# Reshaping a minibinder for a MarR-type protein

Our target is an HTH marR-type domain-containing protein: MSEQFDRQDSFGWMINVVAHDAAKRFEAELKKHGLTAALWPTMMCLWEEEGVTQRDIAAKSKVENSTTTRTLDKLEKLGLVERHPDPNSRRSFRIYLTEEGRSLNETLLPIPLAVNKELMSPLEPAEQKEMLRLLKKLVAEI

Our starting minibinder has 65 residues: SREEAKELLRRTKEEAEPFAGEEDGPIIKDMVDYHESLLEEDGELTPEQFFGLRFLYEFLRESRR

The site runs along a target helix bearing Trp13, Val17, His20 and Glu27, and takes in Arg7, Thr36, Ala38 and Arg70. Every structure and binding effect here is computed; none is measured. Each trial makes two substitutions in the binder and is compared with the parent sequence, our best design so far.

## Trial 1: Ile27Leu and Asp42Asn

Ile27, in the binder's second helix, rests on target Val17, while Asp42 grazes target Lys74. The variant behaves, in prediction, much like its parent, which we keep. Leucine still covers Val17 and asparagine stays peripheral, so these conservative swaps appear to change little.

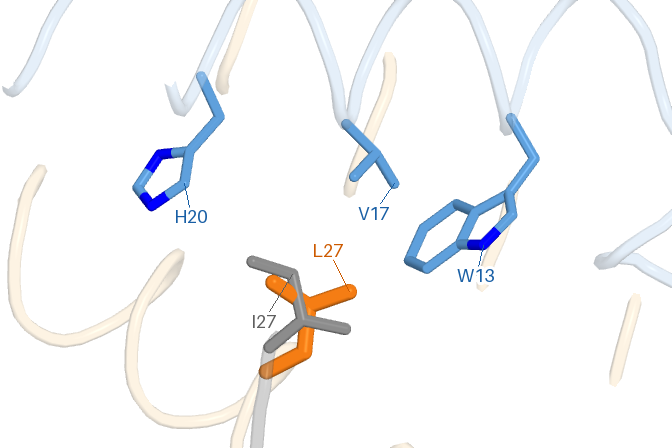
Ile27Leu beside target Trp13, Val17 and His20, with the old side chain gray, the new one orange and the target blue. The close-ups each come from a single predicted structure, whose polar contacts are dashed; the text goes by what most predictions agree on, which may be fewer bonds.

## Trial 2: Met31Gln and Gly52Leu

Met31, in helix 2, spans target Trp13, Val17 and His20; Gly52, in helix 3, skims target Asn16. Against the target, this pair makes for a worse predicted binder. Leucine reaches target Ala19 and His20, but glutamine keeps only His20. Putting a polar amide on this hydrophobic patch is the likely cost.

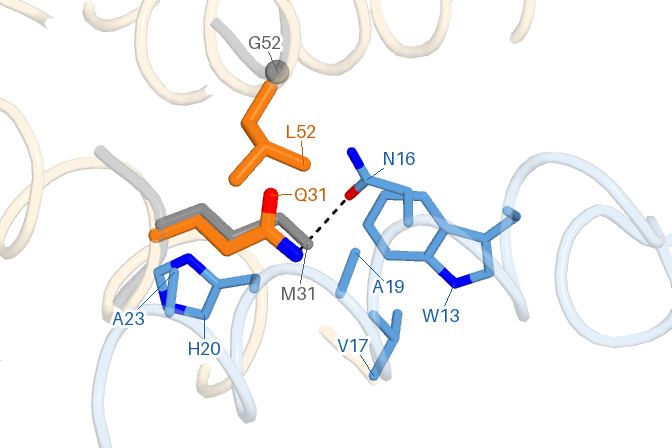
Met31Gln and Gly52Leu among target Trp13, Asn16, Val17, Ala19 and His20.

## Trial 3: Glu23Lys and Thr46Leu

Now to the binder's loops, where Glu23 brushes target Gln8 and Thr46 leans on target Ala38. Predicted binding goes up, and this becomes the parent sequence. Lysine finds no steady partner, while leucine stays on Ala38. It may bury that methyl group better than threonine does, though the contacts alone don't explain the gain.

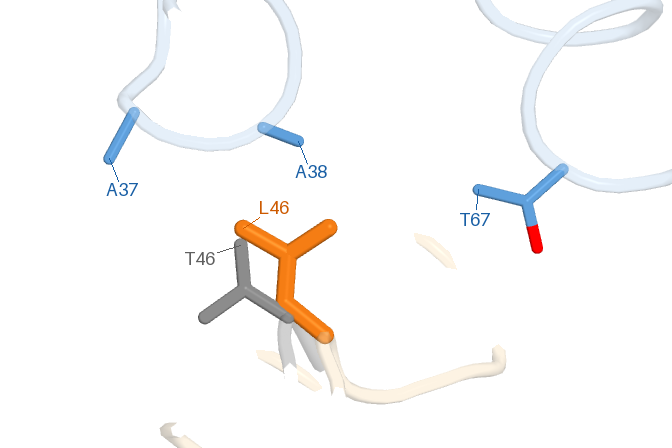
Thr46Leu near target Ala37, Ala38 and Thr67.

## Trial 4: Ile27Asp and Glu41Leu

Ile27 covers target Val17, and Glu41, late in helix 2, sits near the like-charged target Glu27. Engineered into the parent, these substitutions sharply loosen modelled binding. Leucine meets target Thr36, but aspartate leaves Val17, and binder Phe55 loses target Trp13. A charge beside that nonpolar surface probably outweighs any relief of repulsion.

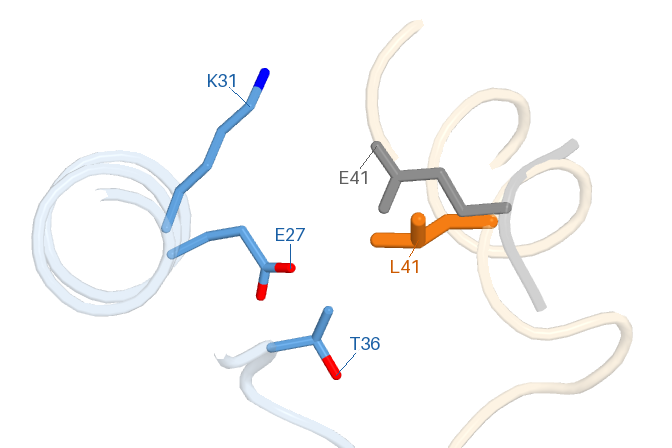
Glu41Leu with target Glu27, Lys31 and Thr36.

## Trial 5: Tyr34Phe and Gly52Arg

Tyr34 lies midway along helix 2, against target His20, Ala23 and Lys24; Gly52 hardly reaches the target. This variant is predicted to be an improved binder, and we carry both substitutions forward. Phenylalanine keeps those partners and adds target Glu27, which binder Leu38 now touches too. Arginine settles on target Ala19. Broader packing plausibly helps, but we cannot divide the credit.

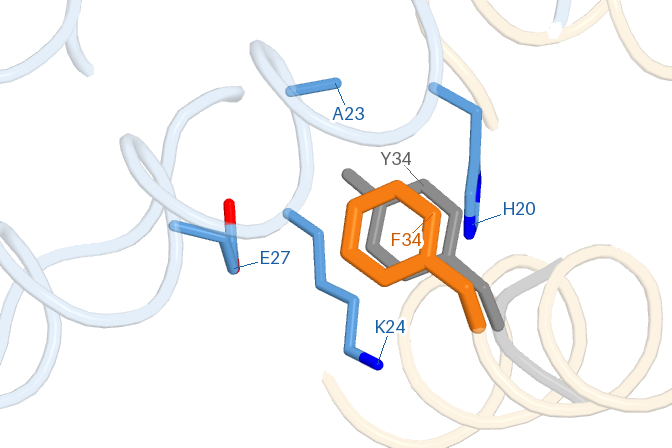
Tyr34Phe against target His20, Ala23, Lys24 and Glu27.

## Trial 6: Glu22Ser and Asp42Asn

Loop residue Glu22 forms a salt bridge with target Arg7. In this parent, Asp42 forms another with target Lys74 and hydrogen-bonds to target Thr36. The pair makes for essentially unchanged computed binding, so the parent stays. Serine bonds to target Gln4, asparagine keeps only glancing contacts, and binder Glu62 takes up Arg7. These salt bridges seem replaceable.

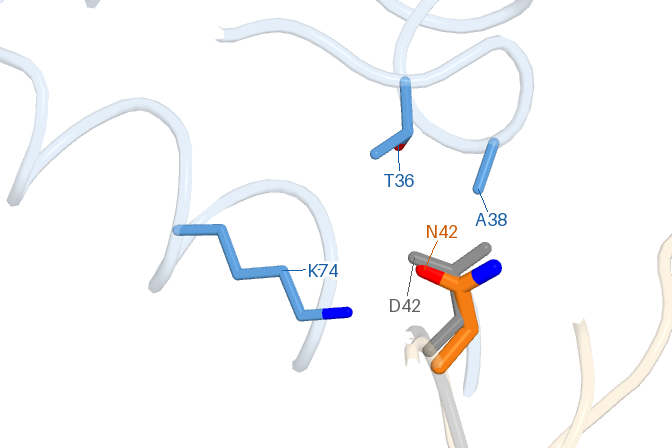
Asp42Asn near target Thr36, Ala38 and Lys74.

## Trial 7: Glu41Gln and Glu44Thr

Glu41 rests on target Thr36. Glu44, in the following loop, hydrogen-bonds to target Thr67 and pairs with target Arg70. Expected binding rises, giving us a new parent sequence. Threonine largely gives up those contacts, while glutamine keeps Thr36 and hydrogen-bonds to target Glu27. An amide can donate a hydrogen bond where a carboxylate would repel, which may explain the gain.

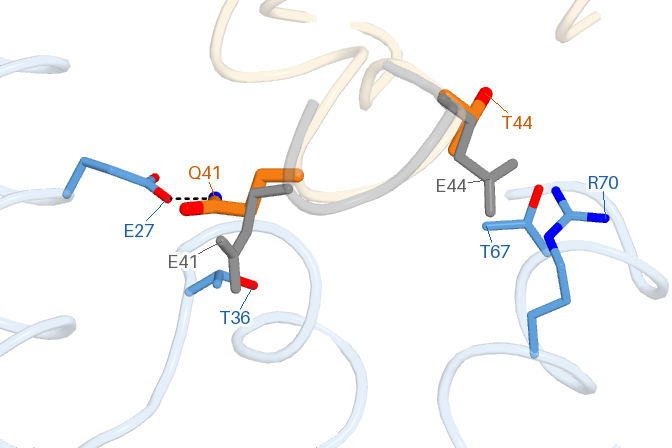
Glu41Gln and Glu44Thr with target Glu27, Thr36, Thr67 and Arg70.

## Trial 8: Ile27Val and Phe34Gln

Ile27 sits on target Val17, and Phe34 stretches from target His20 to Glu27. Together, the substitutions greatly weaken predicted binding. Valine still meets Val17, but glutamine loses target Ala23 and Glu27. Removing the broad aromatic face is the likelier cause, although the smaller valine may contribute.

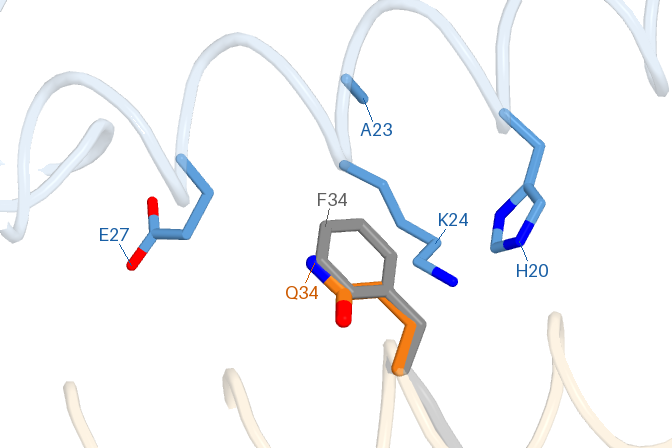
Phe34Gln facing target His20, Ala23, Lys24 and Glu27.

## Trial 9: Asp24Asn and Phe55Met

Asp24, in the first loop, pairs with target Arg7 and touches Gln8; Phe55, in helix 3, covers target Gly12, Trp13 and Asn16. The variant is modelled as equivalent to the parent, which we retain. The salt bridge goes, and methionine only skims Asn16. New contacts from binder Met31 and Arg52 to Asn16 may compensate.

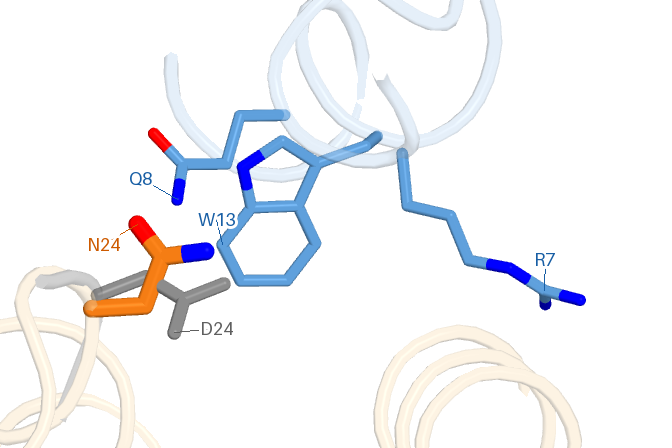
Asp24Asn beside target Arg7, Gln8 and Trp13.

## Trial 10: Gln41Asn and Leu56Thr

Gln41 bonds to target Glu27, and Leu56, in helix 3, presses on target Trp13. The prediction is a worse binder. Asparagine trades Glu27 and Thr36 for a backbone hydrogen bond with target Lys74. Threonine keeps Trp13 and bonds to target Asn16, but binder Phe55 slips off Trp13. Shorter reach at either position could be responsible.

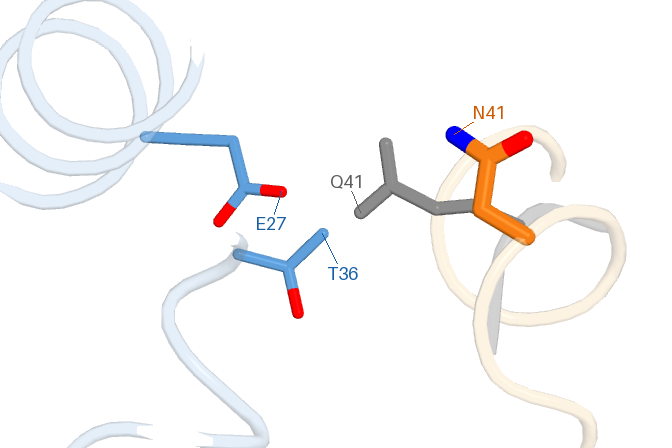
Gln41Asn with target Glu27 and Thr36.

## Trial 11: Asp42Leu and Arg52Gln

Asp42 now lies on target Ala38, near Glu27, and Arg52 lies on target Ala19. Computed binding falls steeply. Leucine extends to target Thr67 and Arg70, glutamine nearly leaves Ala19, and binder Leu38 loses Glu27. Perhaps leucine shifts how helix 2 sits, though losing arginine could also matter.

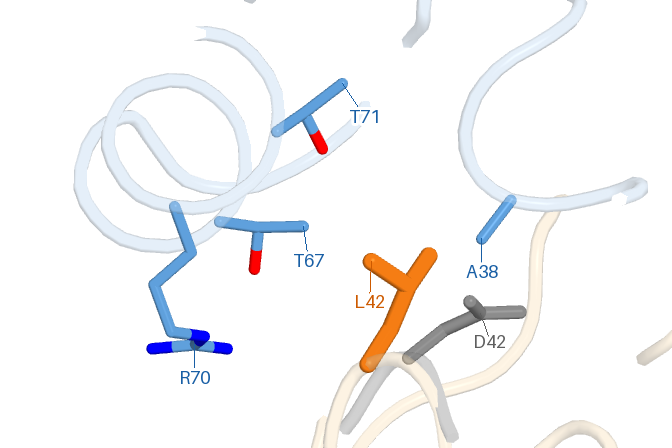
Asp42Leu near target Ala38, Thr67 and Arg70, with the old binder laid onto the new pose.

## Trial 12: Phe19Thr and Phe55Ile

Phe19, in helix 1, lies against target Arg7, and Phe55 against target Gly12, Trp13 and Asn16. Introduced into the parent, these substitutions loosen predicted binding. Isoleucine retains only Asn16, and both Thr19 and binder Phe59 fall away from Arg7. Since methionine was tolerated at 55, I suspect the uncovered Arg7 or isoleucine's branched shape.

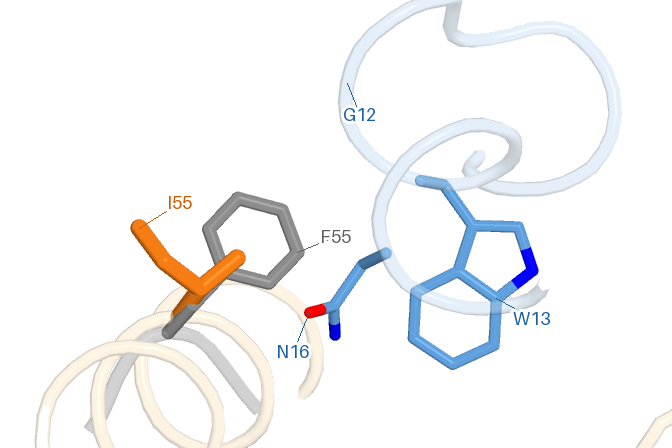
Phe55Ile by target Gly12, Trp13 and Asn16.

## Trial 13: Leu38Asp and Phe55Ile

Leu38, in helix 2, nestles against target Glu27, and Phe55 again starts beside target Trp13. This variant is predicted to be a badly compromised binder. Isoleucine holds only target Asn16. Aspartate sets a negative charge next to Glu27, and binder Gln41 loses its hydrogen bond there. That repulsion probably explains why the fall exceeds the previous one.

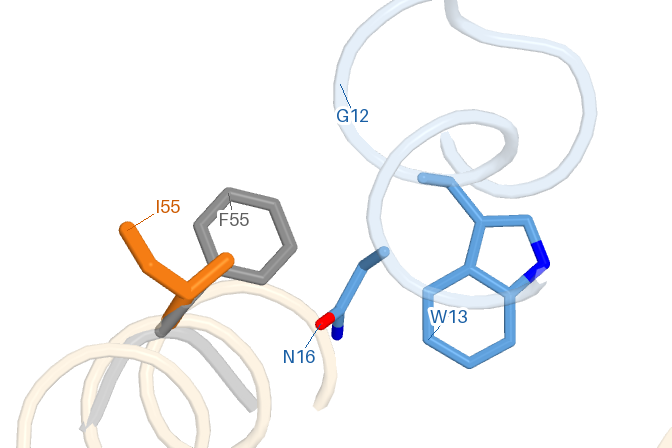
Phe55Ile alongside target Gly12, Trp13 and Asn16.

## Trial 14: Arg2Asp and Phe55Ser

Arg2, in helix 1, sits near the like-charged target Arg70, while Phe55 covers target Gly12, Trp13 and Asn16. The pair makes for a binder of similar expected strength, and the parent stands. Aspartate pairs with Arg70 but approaches target Glu64; serine scarcely reaches Asn16. Either the ring is dispensable or the new salt bridge offsets its loss.

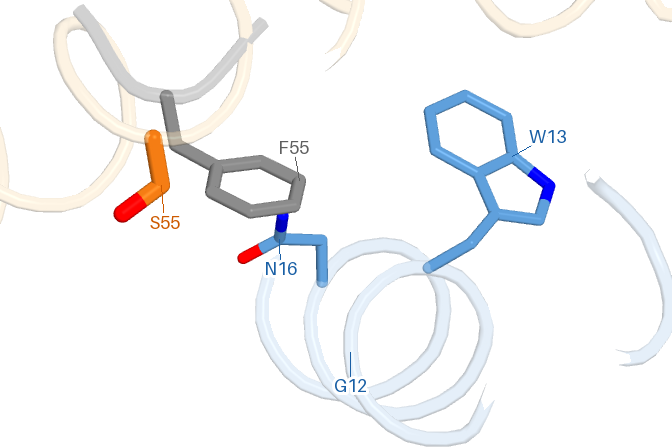
Phe55Ser opposite target Gly12, Trp13 and Asn16.

## Trial 15: Leu38Gln and Thr44Pro

Leu38 contacts target Glu27, and Thr44 lightly touches target Thr67 and Arg70. Modelled binding drops a long way. Glutamine only brushes Glu27, proline turns to target Pro41 and Val63, and binder Asp42 leaves target Ala38. A second polar replacement at 38 suggests that leucine's packing matters, though proline may also distort the loop.

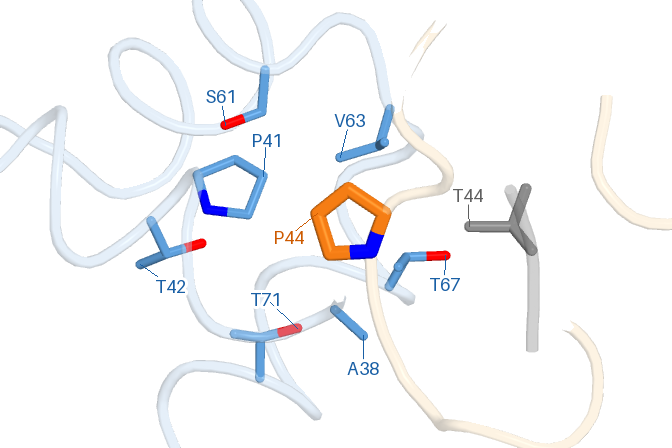
Thr44Pro near target Pro41, Val63 and Thr67, with the old binder laid onto the new pose.

## Trial 16: Phe34Tyr and Asp42Leu

Phe34 touches target His20, Ala23, Lys24 and Glu27, and Asp42 touches target Ala38. In the parent, these substitutions severely loosen predicted binding. Leucine keeps Ala38, but Tyr34 and binder Leu38 both lose Glu27, and binder Arg52 leaves target Ala19. The restored hydroxyl may undo the packing gained in trial 5, yet Leu42 also featured in trial 11's steep fall.

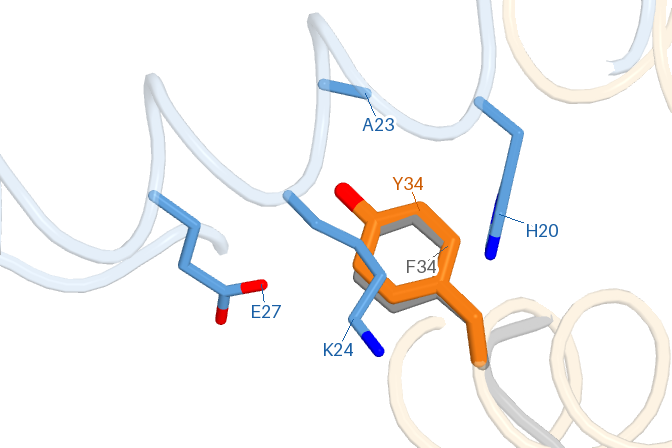
Phe34Tyr with target His20, Ala23, Lys24 and Glu27, the old binder laid onto the new pose.

## What this target wants

The best design comes from trial 7 and carries Glu23Lys, Tyr34Phe, Glu41Gln, Glu44Thr, Thr46Leu and Gly52Arg. It is predicted to bind far better than the start, with a confidently modelled interface: SREEAKELLRRTKEEAEPFAGEKDGPIIKDMVDFHESLLEQDGTLLPEQFFRLRFLYEFLRESRR

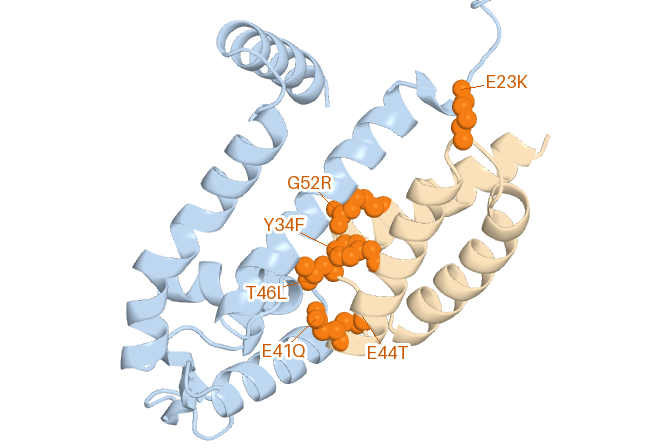
The final complex, with the target pale blue, the binder pale orange and side chains that differ from the start as orange spheres.

Because substitutions come in pairs, each lesson is an inference. The predictions favor hydrophobic side chains along binder helix 2: isoleucine or leucine at 27 on target Val17, methionine at 31 between target Trp13 and His20, and phenylalanine at 34 with leucine at 38 reaching target Glu27. Beside them, they favor glutamine at 41 as a hydrogen-bond donor to Glu27.

Elsewhere, they favor binder Leu46 on target Ala38, Arg52 on target Ala19, Leu56 on target Trp13 and Phe19 on target Arg7. The salt bridges from binder positions 22, 24 and 44 look negotiable, and position 55 can take methionine or serine.

They argue against aspartate at binder position 27, polar replacements at 31, 34 and 38, and leucine at 42, and more tentatively against proline at 44 and isoleucine at 55.